# Reading an antibody interface on the Rok winged helix domain

The starting design was an antibody Fv modelled against a Repressor Rok winged helix domain-containing protein from Bacillaceae.

Target sequence: MRYTKKESNELIAAAFHLLRARKVATPKQIADDLEAQTGKRVSSPSAFMVKVIERYPSVVKPRRGVYMVREG

Starting design: VH: QVQLVQSGPEVKKPGASVKVSCKASGYSSSRHNISWVRQAPGQGLEWLGWIIFIAGYANYAQKFQGRVTMTTDTSTSTASMELRSLRSDDTAVYYCARTKVIKIKDDKGRRAKTLDPWGQGTLVTVSS VL: DIQMTQSPVSLSASVGDRVTITCRASQSISKYLNWYQQKPGRAPKLLIYYASYLHTGGPSRFSGRGSETEFSLTISSLQPEDFATYYCQQNDFLHTTFGQGTKLEIK

Co-folded model of the target and the binder:
Amino acid sequence: MRYTKKESNELIAAAFHLLRARKVATPKQIADDLEAQTGKRVSSPSAFMVKVIERYPSVVKPRRGVYMVREG
Amino acid sequence: QVQLVQSGPEVKKPGASVKVSCKASGYSSSRHNISWVRQAPGQGLEWLGWIIFIAGYANYAQKFQGRVTMTTDTSTSTASMELRSLRSDDTAVYYCARTKVIKIKDDKGRRAKTLDPWGQGTLVTVSS
Amino acid sequence: DIQMTQSPVSLSASVGDRVTITCRASQSISKYLNWYQQKPGRAPKLLIYYASYLHTGGPSRFSGRGSETEFSLTISSLQPEDFATYYCQQNDFLHTTFGQGTKLEIK
């Protein structure tokens, strides 16, 4: 299932704030949070996080499979 | 059983702002996602937006983008909605309602959402 | 935004009648449609979700049907407490919209 550009942007923003609230998360944790909170499921969690970083450069990958929001 | 209790009625002049609060009580040890819906006298229901409690992230209806701010306070289990630059056509009853994602999944893994329960409503009157 | 159109806008009926209210979406919303009942001076109450599921504690005389763009709410035998305004709501998207409402009045 593909989302509209507007829906995708809103999911990306929600994911950023969910990551910020968790402090540290895997792509699966963020995808699970999105489903639980919005009812929407991203099909490729790791690929989705690339889009999140692209929009929110403060999101960093301190190690393989792990994401966080850089404070600053 | 979750109950949502809203703040009391407000009377405002055009150009002012109003803040309506919505407190979860009952069995509520959990934080709730909240939608805000208004109803002008004799009119239908109009959704303003919602807030994801654990993220502190709000998503607003396009009509209200720029005029509305939704926030949560974890220490009091309270959601709030502020509407700015009030006009007379903002006179309405403002409801909060819990947005709940239910377990039913479609064949694409998406889930349905409901608004249940609703607060009692808060009358906001905007008059000069 | 998805427009939700209810029909009729107003309806008069007698206790015991079978009543059907319709709701049409401007684009497909699969089965992501809810129905709410609202009595004057009261907050709306969830009645039906996911097009056809009766909310817990709701009377069995209420049923919902439909998918994609066409939906209906049926009351099999109207009771005095069913005179209210009924709203459909789409929630297939992050943003939601309501129909304009159907006021059901006693004849």

Residues are numbered sequentially along each chain, not by an antibody scheme. Every structure here was computed, and every statement about binding is a prediction from a modelled interface, not a measurement.

Heavy-chain CDR-H2 lay against the target helix carrying Ala13, Ala14, His17 and Leu18, while light-chain CDR-L3 met target Glu7, Glu10 and Lys40. All three heavy-chain loops reached the target's Glu35 to Gly39 stretch, where another helix ends. Each trial altered the incumbent, the best design so far, and was compared with it.

## The helical face and CDR-L3

Trial 1 combined heavy-chain Tyr57Leu/light-chain Phe93Trp. The tyrosine had rested on target Ala13, Ala14 and His17, and the phenylalanine on target Glu7. The pair was expected to reduce affinity greatly. No reliable pose emerged, so contacts could not explain the loss.

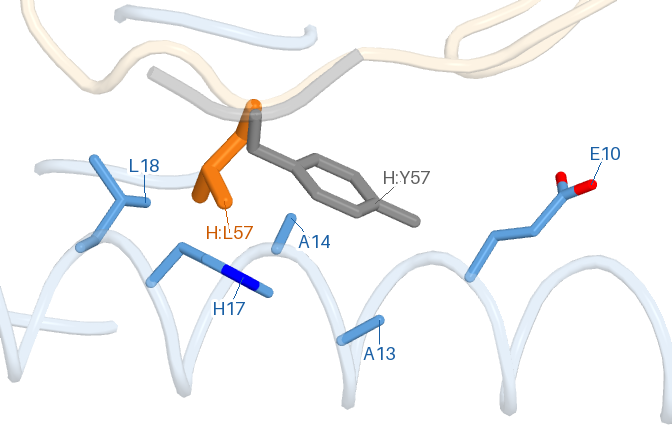
Heavy-chain Tyr57Leu laid onto the earlier pose near target Ala13, Ala14 and His17, with the old side chain gray, the new one orange and target residues blue. These views use one predicted model apiece and draw its polar contacts as dashes; the text counts only contacts that most of the models share.

Trial 2 made light-chain Asp92Ser/Leu94Lys, where the aspartate had formed a salt bridge with target Lys40 and the leucine had touched target Glu10 and Thr38. A large reduction in affinity was expected. The serine made no lasting contact, the lysine paired with Glu10, and heavy-chain Trp50 left Thr38. A new salt bridge may have been poor compensation for lost nonpolar packing.

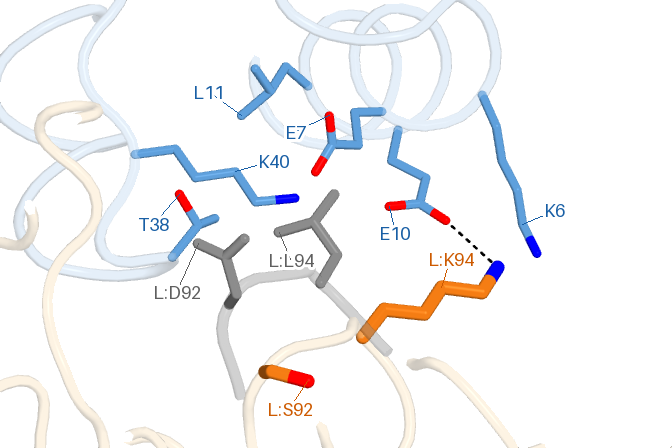
Light-chain Asp92Ser/Leu94Lys near target Glu10, Thr38 and Lys40.

## The rim and the end of the helix

In trial 3, heavy-chain Asn33Gly/Arg110Thr replaced an asparagine hydrogen-bonded to target Gln37 and an arginine lying on target Met1, near the like charge of target Lys40. Affinity was expected to stay about the same, and the starting design remained. The glycine bonded to Gln37 through its backbone, while the threonine had no steady partner. Gains around target Glu10 may have offset losses along CDR-H3.

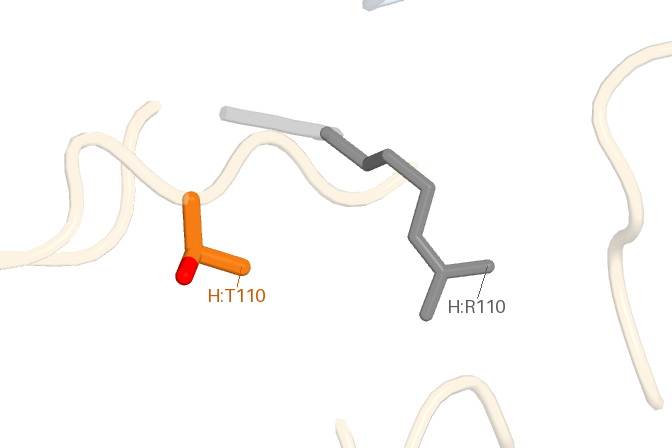
Heavy-chain Arg110Thr, with the old binder laid onto the new pose and no target residue close enough to draw.

Trial 4, heavy-chain Asp106Ser/light-chain Thr96Ser, changed two residues without stable target contacts. It was expected to enhance affinity and became the incumbent. Neither serine engaged the target, but heavy-chain Tyr57 gained a hydrogen bond to target Glu10, and CDR-L3 gained packing as CDR-H3 lost some. Any benefit was probably indirect.

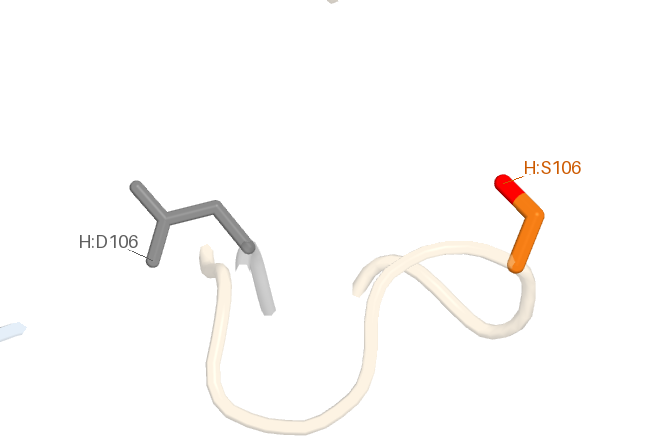
Heavy-chain Asp106Ser, with the old binder laid onto the new pose and no target residue within drawing range.

Trial 5 introduced heavy-chain Trp50Asn/light-chain Tyr32Gln. The tryptophan had pressed against target Thr38, and the tyrosine had grazed target Lys40. These replacements were expected to reduce affinity. Neither new residue held a contact, and hydrogen bonds to target Gln37 and Glu10 were lost elsewhere. Asparagine was plausibly too small to fill the tryptophan's space.

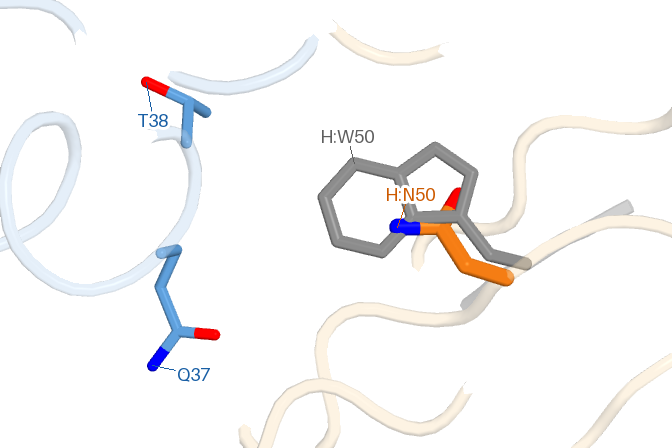
Heavy-chain Trp50Asn beside target Gln37 and Thr38.

Heavy-chain His32Tyr/Arg110Lys followed in trial 6; of the old residues, only the arginine had a steady contact, with target Met1. Reduced affinity was expected. Neither replacement engaged the target, and heavy-chain Ile54 slipped off target Leu18. Losing Met1 had been tolerated in trial 3, so the shift in CDR-H2 may have mattered more.

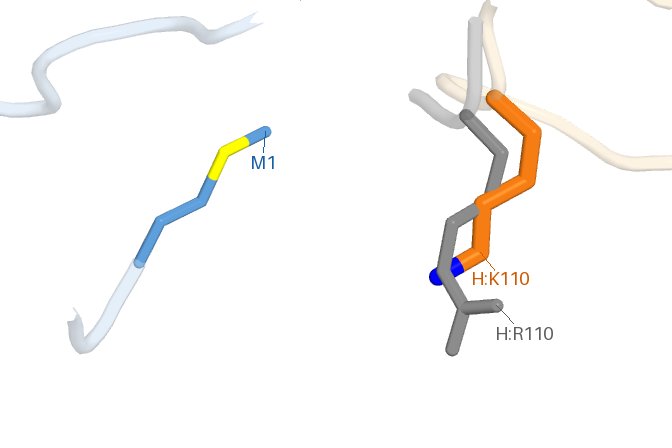
Heavy-chain Arg110Lys near target Met1.

## Side chains across both helices

Trial 7 paired heavy-chain Tyr57Trp/light-chain Leu94Phe. The tyrosine had bonded to target Glu10 and covered Ala13, Ala14 and His17; the leucine now lay against target Lys6, Glu7 and Glu10. The pair was expected to enhance affinity and was carried forward. Tryptophan kept the packing without the hydrogen bond, while phenylalanine reached target Glu10, Leu11, Ala14 and Thr38. A ring spanning both helices was a plausible source of the gain, though it was not tested alone.

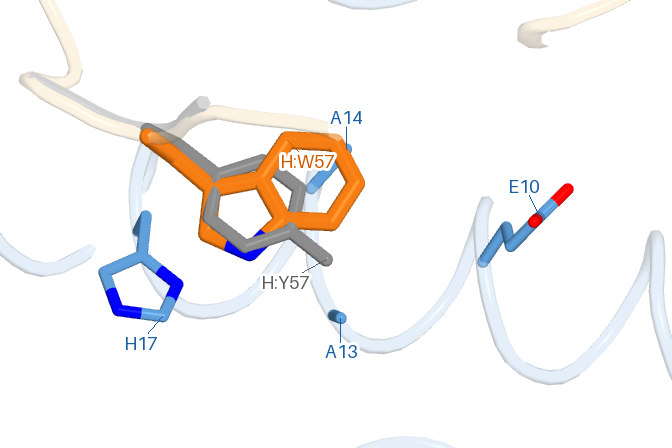
Heavy-chain Tyr57Trp beside target Glu10, Ala13, Ala14 and His17.

Trial 8 made heavy-chain Arg111Phe/light-chain Phe93Tyr. The arginine had lain along target Glu35 and Gly39, forming a salt bridge with the former; the old phenylalanine had touched target Tyr3, Glu7, Leu11 and Lys40. This variant was expected to reduce affinity. Heavy-chain Phe111 kept the packing without the bridge, and light-chain Tyr93 bonded to the Glu7 backbone but left Tyr3. Either loss could have contributed.

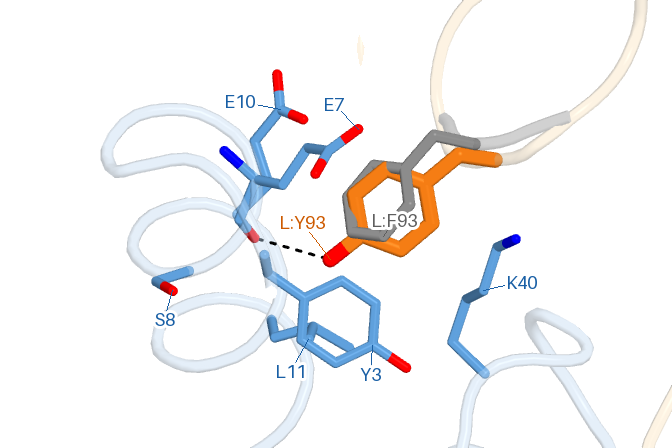
Light-chain Phe93Tyr among target Tyr3, Glu7, Leu11 and Lys40.

In trial 9, heavy-chain Asn33Gln/Ile52Leu altered two partners of target Gln37: the asparagine had bonded to its backbone and side chain, and the isoleucine had leaned on it. The expected effect was reduced affinity. Glutamine kept only the backbone bond, leucine made glancing contacts, and heavy-chain Trp50 and Ile54 lost their packing. Even conservative changes of shape seemed to disturb this close fit.

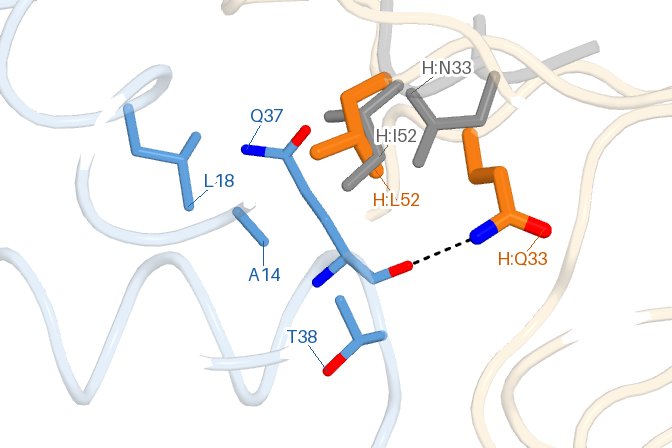
Heavy-chain Asn33Gln/Ile52Leu near target Ala14, Leu18, Gln37 and Thr38.

Trial 10, heavy-chain Arg111Pro/light-chain Phe93Trp, again replaced the arginine paired with target Glu35 and the ring beside target Tyr3 and Leu11. It was expected to reduce affinity sharply. Proline touched only target Gly39, whereas tryptophan kept the ring's contacts and added a hydrogen bond to target Glu7. Heavy-chain Lys103 took over the Glu35 bridge, so altered loop shape or the larger ring's bulk may have been responsible.

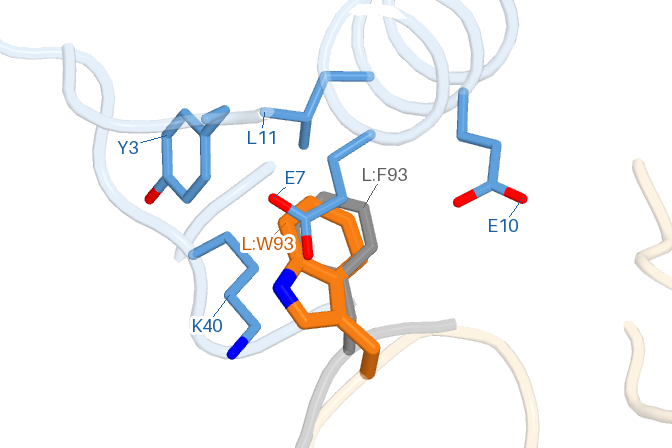
Light-chain Phe93Trp among target Tyr3, Glu7, Leu11 and Lys40.

## The target's Lys40 loop and its neighbours

Trial 11 tested heavy-chain Ala55Pro/light-chain Asp92Thr. The alanine had sat against target His17 and Leu18, and the aspartate had held target Lys40 by a salt bridge and a backbone hydrogen bond. A reduction in affinity was expected. Proline kept the alanine's contacts and threonine kept only the backbone bond, while heavy-chain Ile54 lost target Leu18 and Gln37. Proline's rigidity may have distorted CDR-H2.

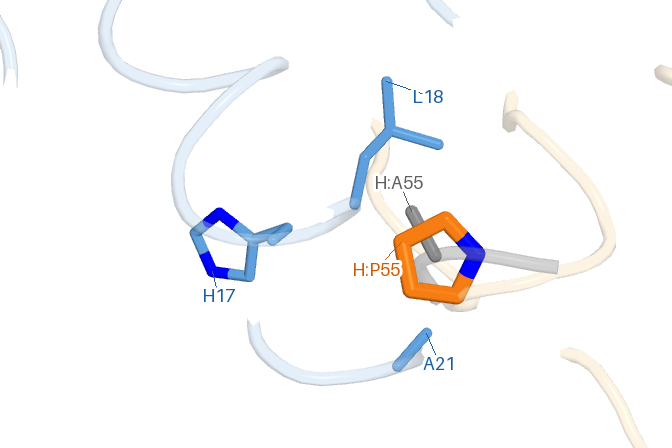
Heavy-chain Ala55Pro beside target His17, Leu18 and Ala21.

Trial 12 brought heavy-chain Gly109Tyr/light-chain Asp92Arg, replacing a glycine that skimmed target Glu35 and Arg41 and the aspartate paired with target Lys40. Expected affinity was essentially unchanged, so the incumbent stayed. Tyrosine leaned on Arg41, and the new arginine bridged to target Glu7 while retaining the backbone bond to Lys40. These gains may have balanced losses at target Tyr3 and Thr38.

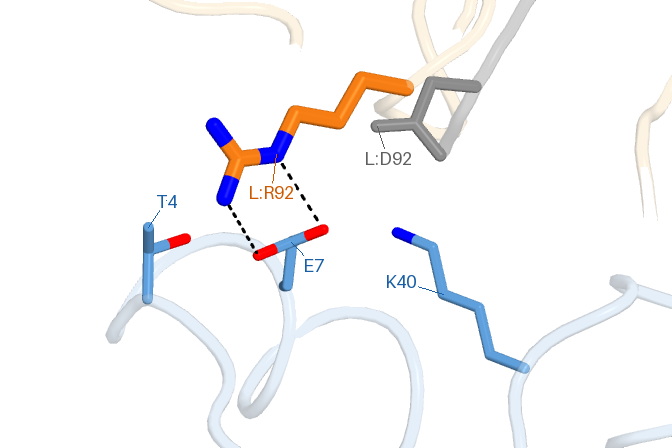
Light-chain Asp92Arg near target Thr4, Glu7 and Lys40.

In trial 13, heavy-chain Trp50His/light-chain Phe93Ile changed the ring on target Thr38 and the ring among target Tyr3, Glu7, Leu11 and Lys40. The combination was expected to reduce affinity greatly. Isoleucine preserved its predecessor's contacts and added Thr38, but histidine held none, and heavy-chain Asn33 lost a bond to target Gln37. As in trial 5, the tryptophan's bulk may have supported its neighbours.

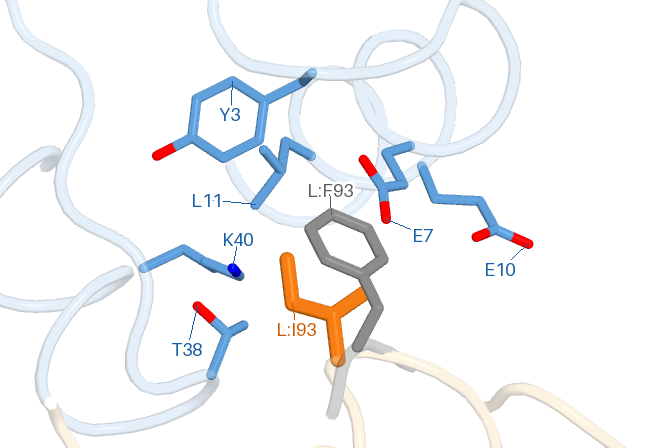
Light-chain Phe93Ile among target Tyr3, Glu7, Leu11, Thr38 and Lys40.

Trial 14 made heavy-chain Trp57Tyr/light-chain Asp92Tyr. The tryptophan had covered target Ala13, Ala14 and His17, and the aspartate had paired with target Lys40. Expected to enhance affinity, this variant became the incumbent. Heavy-chain Tyr57 kept the same packing, and light-chain Tyr92 kept only the backbone bond to Lys40. The contacts did not explain the gain, but suggested that the salt bridge was dispensable.

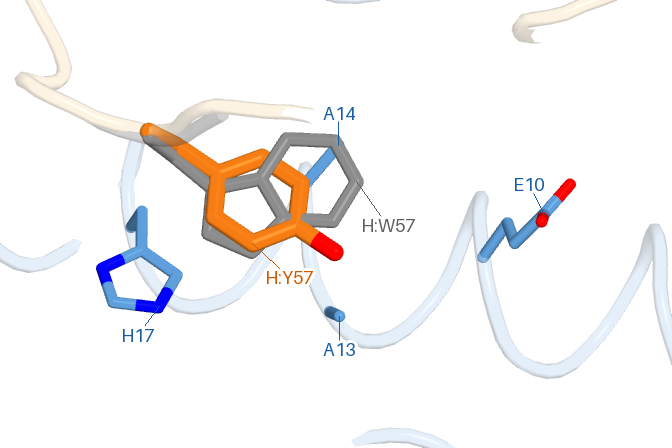
Heavy-chain Trp57Tyr beside target Glu10, Ala13, Ala14 and His17.

## Around target His17, Thr38 and Glu7

Trial 15, heavy-chain Asn33Ser/Tyr57Thr, replaced the asparagine bonded to target Gln37 and the ring over target Ala13, Ala14 and His17. It was expected to reduce affinity. Serine only brushed Gln37, threonine retained just His17, and heavy-chain Ile54 lost its packing. The shorter side chains probably left the helical surface less well covered.

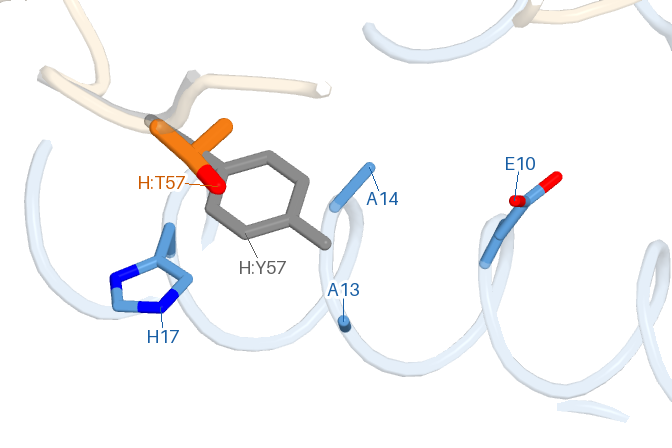
Heavy-chain Tyr57Thr beside target Ala13, Ala14 and His17.

Trial 16 introduced heavy-chain Lys113Arg/light-chain Tyr32Arg, where the old residues had grazed target Thr38 and Lys40, respectively. Little change in affinity was expected, and the incumbent stood. The heavy-chain arginine packed against Thr38 and bonded to its backbone, but both arginines lay near Lys40, and light-chain His95 lost its bond to target Glu10. Repulsion and that loss may have cancelled the gain.

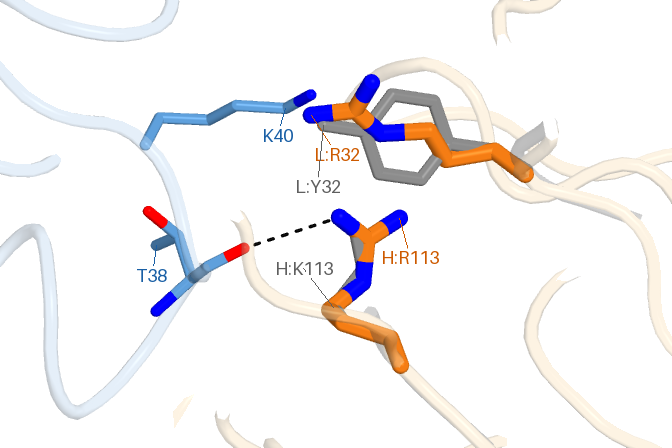
Heavy-chain Lys113Arg/light-chain Tyr32Arg near target Thr38 and Lys40.

In trial 17, heavy-chain Ala55Tyr/light-chain Phe94Gly replaced the alanine against target His17 and Leu18 and the ring on target Glu10, Leu11, Ala14 and Thr38. A steep reduction in affinity was expected. The variant could not be placed with confidence, so crowding by tyrosine and a cavity left by glycine remained guesses.

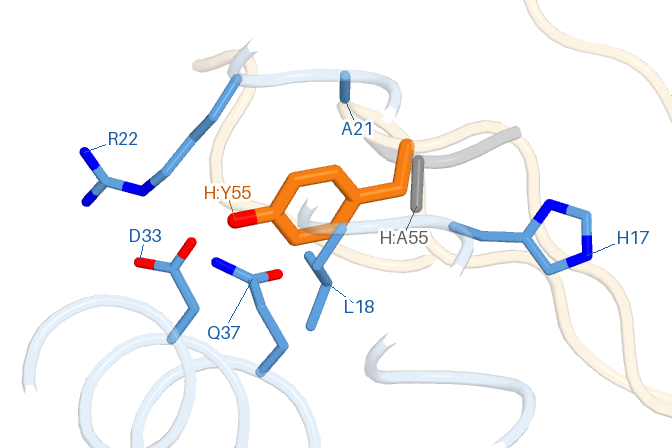
Heavy-chain Ala55Tyr laid onto the earlier pose near target His17, Leu18, Ala21 and Gln37.

Trial 18 combined heavy-chain Arg111Ile/light-chain Phe93Glu. The arginine had bridged to target Glu35, and the phenylalanine had touched target Tyr3, Glu7, Glu10, Leu11 and Lys40. Together they were expected to reduce affinity greatly. Isoleucine kept the arginine's packing without the bridge, while glutamate lost the ring's packing and sat near Glu7. Lost attraction, lost burial and like-charge repulsion probably added up.

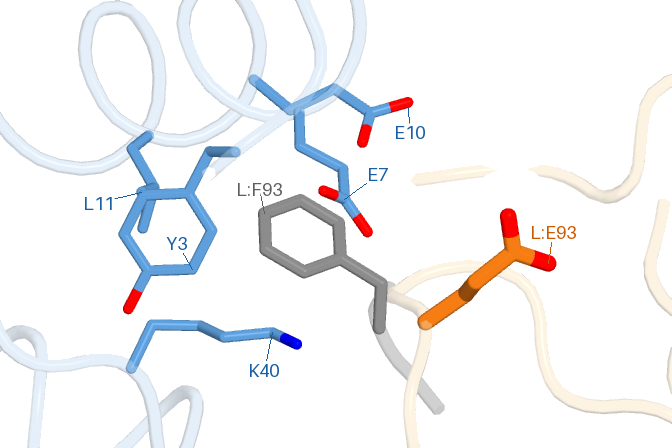
Light-chain Phe93Glu among target Tyr3, Glu7, Glu10, Leu11 and Lys40.

## The whole interface

The best design came from trial 14 and carried heavy-chain Asp106Ser with light-chain Asp92Tyr/Leu94Phe/Thr96Ser; heavy-chain position 57 had returned to tyrosine. Its interface was modelled with confidence, and its replacements were expected to enhance affinity greatly over the start.

Final design: VH: QVQLVQSGPEVKKPGASVKVSCKASGYSSSRHNISWVRQAPGQGLEWLGWIIFIAGYANYAQKFQGRVTMTTDTSTSTASMELRSLRSDDTAVYYCARTKVIKIKSDKGRRAKTLDPWGQGTLVTVSS VL: DIQMTQSPVSLSASVGDRVTITCRASQSISKYLNWYQQKPGRAPKLLIYYASYLHTGGPSRFSGRGSETEFSLTISSLQPEDFATYYCQQNYFFHSTFGQGTKLEIK

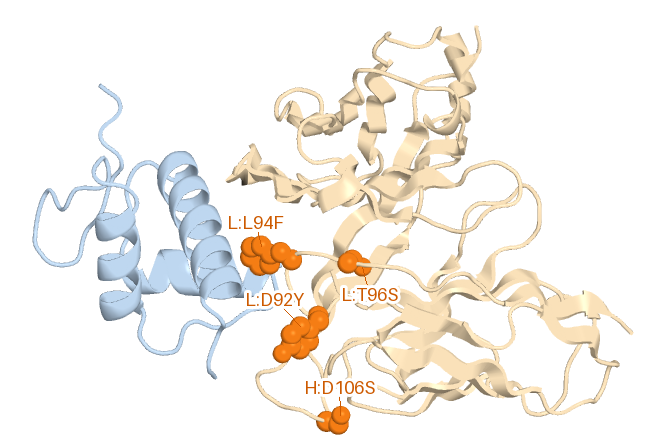
The final complex, with the target pale blue, the binder pale orange and side chains that differ from the start as orange spheres.

Because replacements came in pairs, preferences at single positions are inferences. The predictions favored aromatic cover over the target's helices: phenylalanines at light-chain 93 and 94 around target Leu11, tryptophan at heavy-chain 50 on target Thr38, and tyrosine or tryptophan at heavy-chain 57 over target Ala13 and Ala14. Heavy-chain Ile52, Ile54 and the small Ala55 completed that surface. The favored polar contacts were heavy-chain Asn33 with target Gln37, heavy-chain Arg111 with target Glu35, and light-chain His95 with target Glu10. Light-chain position 92 could hold target Lys40 through its backbone without a negative charge.

The predictions disfavored variants that shrank the central rings, put charge at light-chain 93 or 94, or placed proline at heavy-chain 55 or 111. Extra arginines at the rim brought no expected gain.